# A minibinder against TsaE, mutation by mutation

The surface covered by this binder comprised a glycine-rich loop, the helices beside it and the neighboring strands and loops. It belongs to TsaE, a tRNA threonylcarbamoyladenosine biosynthesis protein from Actinomycetota.

Target sequence: MHLEIGSASQMRDFGISLAAQLRMGDLLLVDGPLGAGKTFLTQHILRALNVQGEVTSPTFVMMKSYHGDFPINHIDAYRLLDLANPRQALEELDVDFDSSITIVEWGAGFDLTGEALHIGIELGEGEQRTLTLEGVDTRWGQLQL

Starting binder, a helical chain of 63 residues: MTTEERRKELVKKAFREEPELAEAAYFDFNDEESKIVDEDELDEIGWKVQRYIHELEQEAKAQ

Predicted structure:
């Protein structure tokens, strides 16, 4: 599924709509080039889930945990990609996927649950972005956007 | 130099040191110097900064 995002407010509205449909145990994999809007989208998802305070990229610490409507893990897998076994490195973070919502930036290849929503962000001209949503053979085929 | 030009220079400096630092430099600038508290304005500026960071990466790859 493809969505066209033409502004900051449209990306925010997508994040709010998606957050309203999340359930405990959900895994989101957010990908795109540097500057595509991965952290921007994640910030708005977390705010819509009533996380308080600043939401920043966990690049240096690899994971930050929050508490809003759910326990939430925000992972940036960028530094894991250079390791000999990136998947094992992610598993060593000891995330309890069933008892939280988990969002992984740079998350391609880290669908540890087999039921992740994959969100790809591509930049077009100006403020334009294109979102590609994959996971339609799971519950994500029922998203209302 | 305008506030926007100073923000861009700090973001560019951070990008040269480590590209993943560029977004942090934006937040540090707003917290200490610009003190923007309007959430819509913060969103618009953050959105533009992300485009700028992408442009910096494209320029680096073109060399």
């Amino acid at each position: 599924m493809h969505l066209e995002i033409g502004s900051a407010s449209q990306m925010r509205d997508f994040g709010i709509s998606l957050a309203a449909q999340l359930r405990m145990g959900d895994l989101l994999l957010v990908d795109g080039p540097l500057g595509a809007g991965k952290t921007f989208l994640t910030q708005h998802i977390l705010r819509a889930l009533n996380v308080q305070g600043e939401v920043t990229s966990p690049t240096f610490v690899m994971m930050k945990s929050y508490h809003g409507d759910f326990p939430i893990n925000h992972i940036d897998a960028y530094r894991l990609l250079d390791l000999a076994n990136p998947r094992q490195a992610l598993e060593e973070l000891d995330v309890d996927f069933d008892s939280s919502i988990t969002i992984v930036e740079w998350g391609a290849g880290f669908d540890l649950t087999g039921e992740a929503l994959h969100i790809g962000i591509e930049l077009g001209e100006g403020e334009q972005r294109t979102l590609t949503l994959e996971g339609v053979d799971t519950r994500w085929g029922q998203l209302q956007l | 130099m305008t506030t926007e030009e100073r923000r861009k220079e700090l973001v560019k400096k951070a990008f040269r040191e480590e590209p993943e630092l560029a977004e942090a430099a934006y937040f540090d600038f707003n917290d200490e110097e610009s003190k923007i508290v309007d959430e819509d304005e913060l969103d618009e500026i953050g959105w533009k900064v992300q485009r700028y960071i992408h442009e910096l990466e494209q320029e680096a790859k073109a060399q």

All structures, and all gains or losses in binding, were computed rather than measured. Each mutant was built from and compared with the best design so far, called the reference. Mutations always refer to the binder.

## 1. E18T/D43S/Q50K

Loop residue E18 formed a salt bridge with target R79. On helix 3, D43 contacted target F40, H44 and R47, while Q50 hydrogen-bonded to the target's G37 backbone. Predicted engagement of the target waned sharply. The mutant could not be placed reliably; lost polar contacts may be why, but no single mutation can be blamed.

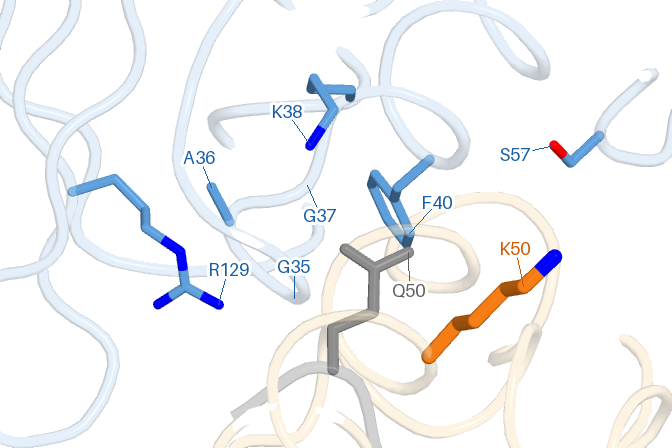
Q50K laid onto the earlier pose, with the old side chain gray, the new one orange and target residues, including G35, G37 and K38, blue. These views use one predicted model apiece and draw its polar contacts as dashes; only those that persist from model to model count as bonds in the text.

## 2. E57R

E57, late in helix 3, rested against target L34. Computed affinity stood far below that of the reference, and no convincing binding mode emerged. That modest contact hardly explains the loss, although the charge reversal may have mattered.

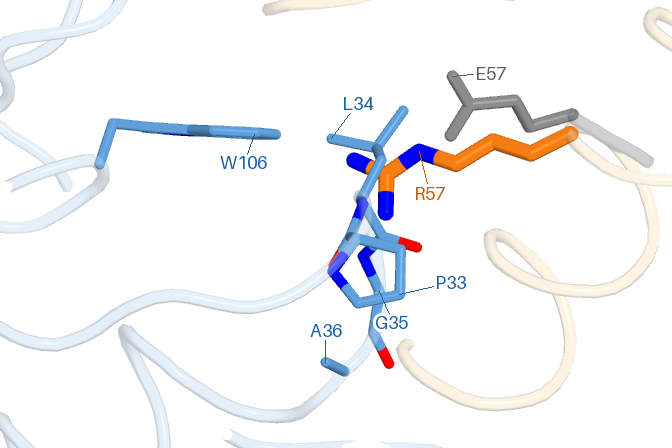
E57R laid onto the earlier pose, near target P33, L34 and W106.

## 3. L21F/F27Y

On helix 2, L21 lay against target F60, and F27 only grazed target Q43. The pair strongly favored binding in the model and became the reference.

F21 kept the contact with target F60, perhaps gaining from ring-on-ring packing. Y27 settled among target T39, Q43, V55, T56, S57 and H74, hydrogen-bonding to H74 and E105. Binder E23 gained a salt bridge to target K38, while binder D43 lost its own to target R47. Helix 2 seemed better seated, though either mutation could be responsible.

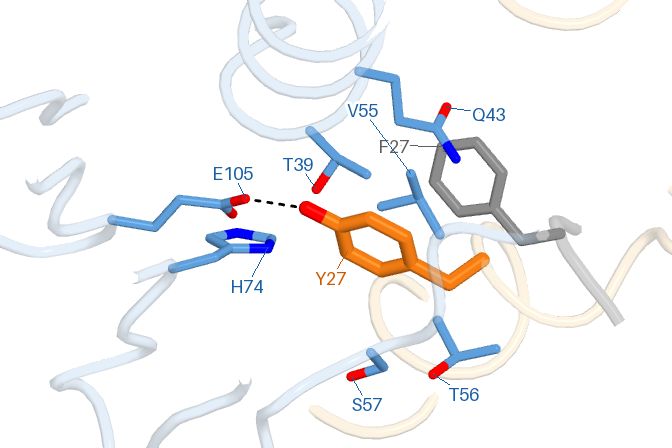
F27Y among target T39, Q43, H74 and E105, with the old binder laid onto the new pose.

## 4. E20H/Y27F

E20 on helix 2 touched target Y78 and paired with target R79, while Y27 filled the pocket by target H74. Following these mutations, the target was predicted to be bound better, and both were kept.

H20 hydrogen-bonded to target D76 and met target Y78 and W106, a plausible setting for a polar ring. F27 stayed in the pocket, its backbone bonding to target Q43, so the hydroxyl appeared dispensable. Binder E23, A24 and D28 gained contacts with target T39, T59 and T56, respectively.

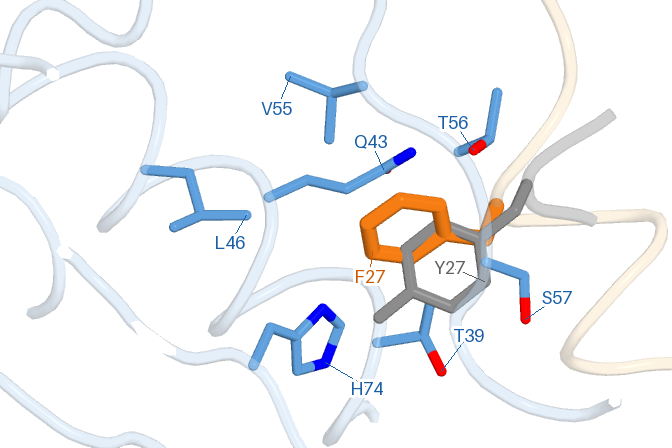
Y27F among target T39, Q43, V55 and H74.

## 5. E23L/D28E/E57R

E23 made polar contacts with target G35, K38 and T39, D28 with the target's S57 backbone, and E57 touched target L34. Introducing these mutations greatly lowered predicted binding and left no trustworthy pose. E57R had already done harm alone, and leucine could not supply E23's polar bonds.

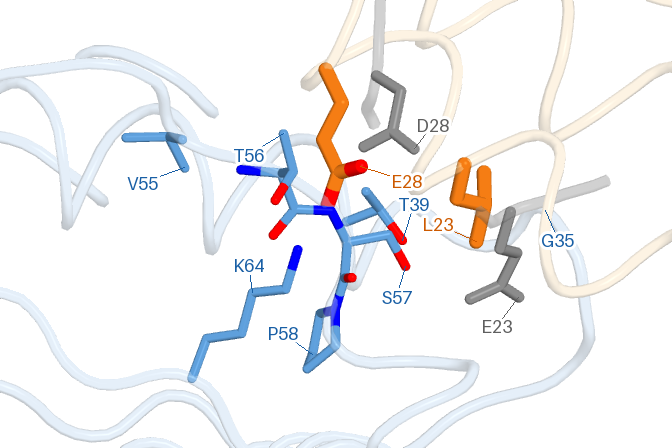
E23L/D28E laid onto the earlier pose, near target G35, T39, T56 and S57.

## 6. E18K/F21L/F27Y

E18 brushed target Y78, F21 met target F60, and F27 occupied its pocket. Adding these mutations made modelled binding much weaker.

K18 found no stable partner, and L21 still touched target F60. Y27 retained only target Q43, and binder E23 lost target L34, G35 and K38. Tyrosine had fitted when accompanied by F21, which suggests that its seating depended on the rest of the helix.

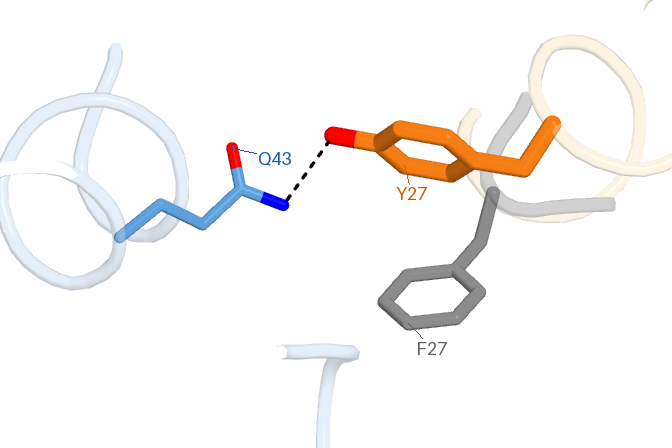
F27Y beside target Q43, with the old binder laid onto the new pose.

## 7. D31E

D31 on helix 2 had no persistent contact with the target. Predicted engagement waned with the longer acid. E31 found no partner either, and binder E23 lost its hydrogen bond to target T39. Nothing local explains the decline.

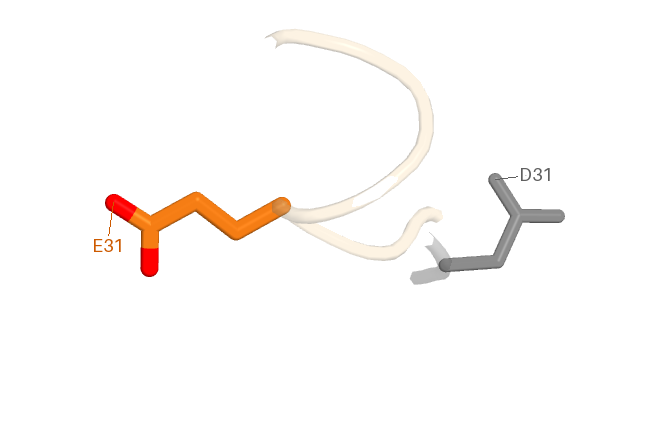
D31E with the old binder laid onto the new pose and no target residue near enough to draw.

## 8. F27I/D43E/E57Q

F27 sat in its pocket, D43 contacted target R12, F40 and H44, and E57 leaned on target L34. Computed affinity fell far below that of the reference, and the binder's placement became uncertain. Branched isoleucine may fill an aromatic ring's space poorly, but its effect was not isolated.

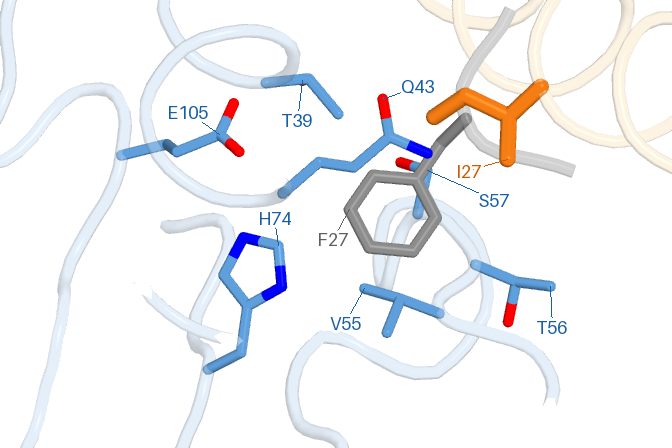
F27I with target T39, Q43, V55 and H74.

## 9. R7F/I36V/E44R

R7 on helix 1 and I36 on helix 2 made no lasting target contacts, and E44 on helix 3 skimmed target A8. The combination favored predicted binding and became the reference.

The new side chains engaged no more than the old. However, binder N30 gained target Q43 and R47, binder D31 reached target V55, and binder E23 no longer sat near the like charge of target E105. The benefit was probably indirect.

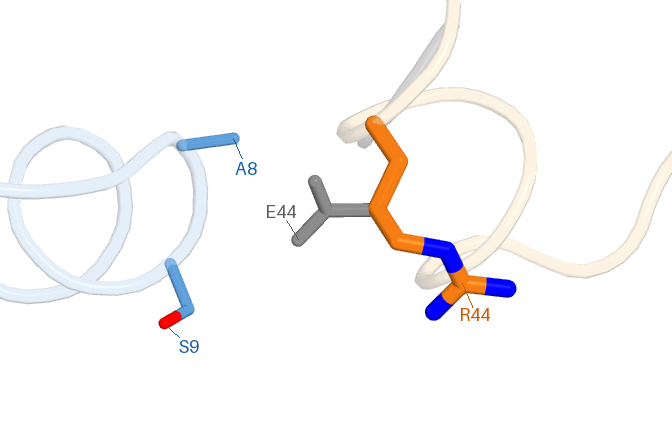
E44R near target A8 and S9.

## 10. F21L/Y26D

F21 packed against target F60, and Y26, also on helix 2, against target T39 and F40. Following these mutations, the target was expected to be bound far worse. No dependable pose remained, plausibly because aromatic packing was lost and a charge placed beside target F40.

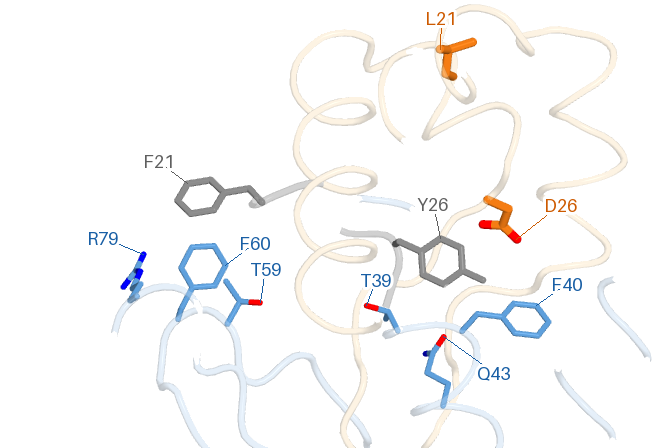
F21L/Y26D laid onto the earlier pose, near target T39, F40 and F60.

## 11. A24E/N30D

On helix 2, A24 touched target T59, while N30 met target Q43 and hydrogen-bonded to target R47. Introducing the acids lowered predicted binding. Yet E24 reached target S57, T59 and F60, and D30 formed a salt bridge with target R47. The cost of stripping water from the carboxylates may have outweighed these contacts.

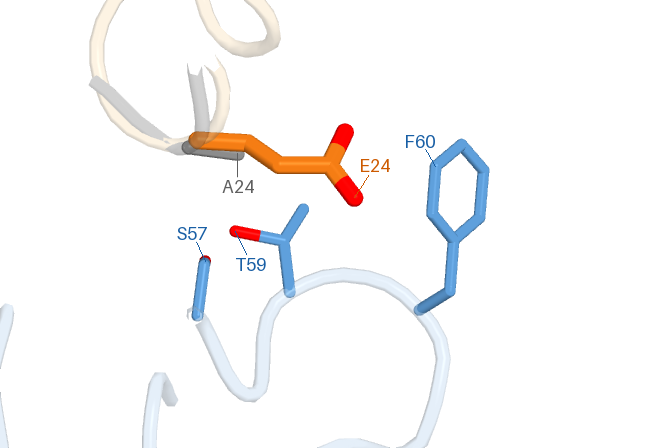
A24E against target S57, T59 and F60.

## 12. D31E

In the current reference, D31 lay against target V55. Lengthening it made modelled binding tighter, and the mutation was kept.

E31 retained that contact, adding a hydrogen bond to target Q43 and a salt bridge to target R47. The same mutation had hurt in mutant 7; presumably R7F/I36V/E44R had since brought this stretch close enough for glutamate to reach.

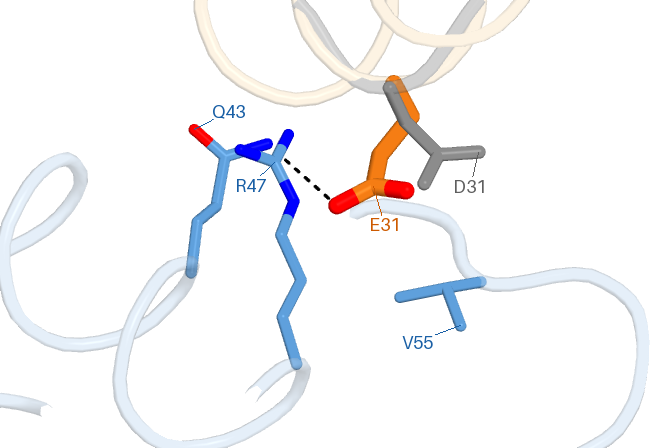
D31E with target Q43, R47 and V55.

## 13. Y26L

Y26 covered target T39 and F40. Predicted engagement waned with leucine, which held no steady contact. Among other shifts, binder F27 lost target L46, and binder E23 traded its bond to target T39 for a salt bridge to K38. Leucine probably lacked the ring's reach.

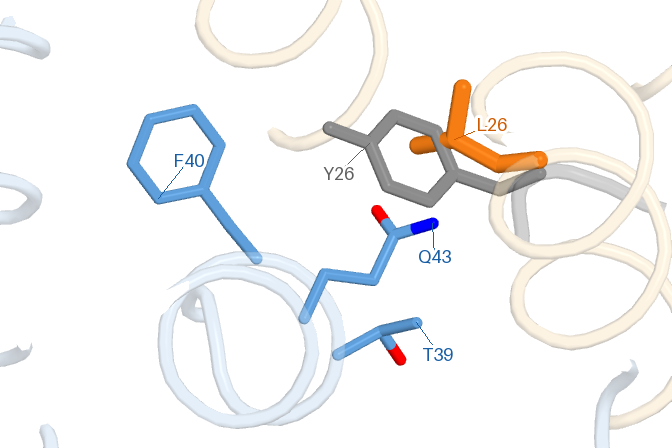
Y26L near target T39, F40 and Q43.

## 14. K35Q/R44P

K35 on helix 2 had no regular target partner, and R44 only brushed target A8. Computed affinity stood about level with that of the reference, which was retained. Both positions stayed peripheral, while binder E39 picked up target R12 and H44. Proline often disrupts helices, but may have been tolerated this early in helix 3.

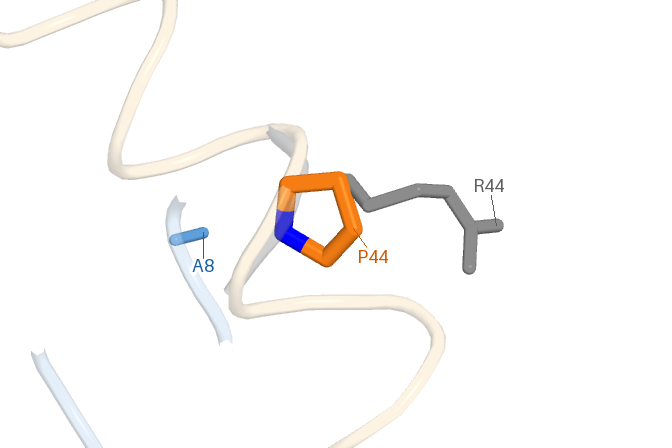
R44P beside target A8.

## 15. N30D/E31D

N30 and E31 both engaged target Q43 and R47, and E31 also touched target V55. The pair of mutations disfavored binding in the model. Neither aspartate kept a stable contact. Since D30 had reached target R47 in mutant 11, the loss likely depended on how this stretch sat, as well as on side-chain length.

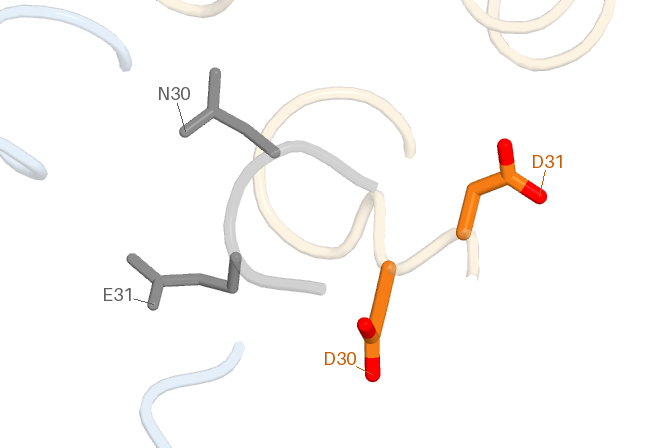
N30D/E31D with the old binder laid onto the new pose and no target residue near enough to draw.

## 16. Y26I/W47I

Y26 lay on target T39 and F40, while W47 on helix 3 spread across target S7, A8, M11, F40, E127 and R129. Following these mutations, the target was predicted to be bound far worse, with no credible pose. Isoleucines probably could not replace such broad rings, though W47I was never tested alone.

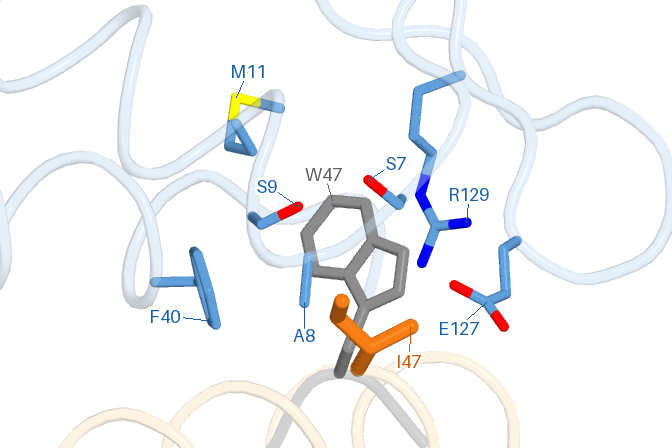
W47I laid onto the earlier pose, among target A8, M11, F40 and R129.

## 17. R44V

R44 made only glancing contact with target A8. Introducing valine left predicted binding essentially intact, and the reference stayed. V44 was equally marginal, which probably explains the tolerance.

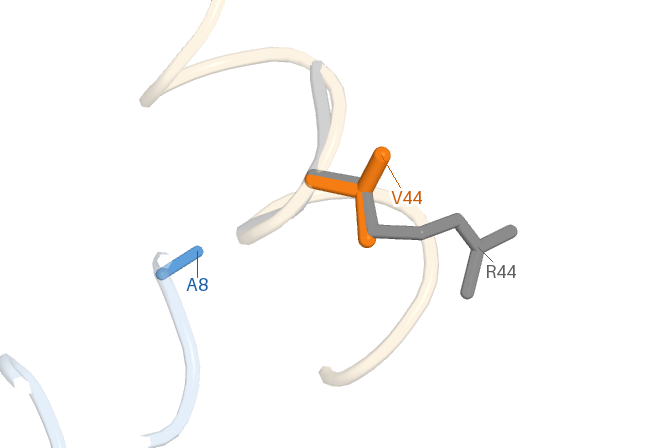
R44V beside target A8.

## What this target wants from a binder

The best design was mutant 12, carrying R7F/E20H/L21F/D31E/I36V/E44R. It was predicted to bind far better than the start, with a confidently modelled interface.

Final sequence: MTTEERFKELVKKAFREEPHFAEAAYFDFNEEESKVVDEDELDRIGWKVQRYIHELEQEAKAQ

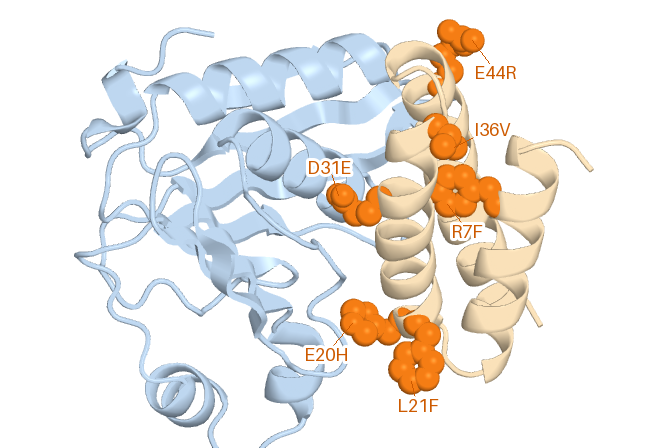
The final complex, with the target pale blue, the binder pale orange and side chains that differ from the start as orange spheres.

The predictions favored an aromatic face on binder helix 2: H20 by target D76, Y78 and W106, F21 on target F60, Y26 over target T39 and F40, and F27 in the pocket by target H74. Of these, only Y26 was tested alone. Around them, the preferred design had E23 bonding to target G35 and T39, a small A24, and a neutral N30 with a long acidic E31 facing target Q43 and R47. That glutamate helped only once its surroundings were in contact.

On helix 3, the predictions favored keeping the original contacts: acidic D40 and D43 by target R12, broad W47 over target M11 and F40, Q50, R51 and H54 bonding to target backbone, and E57 beside target L34. Binder position 44 accepted very different side chains. The models disfavored arginine at binder position 57, mutants that replaced interface rings with smaller side chains, and combinations that removed polar anchors or put acids at positions 24 and 30, even when those acids added contacts.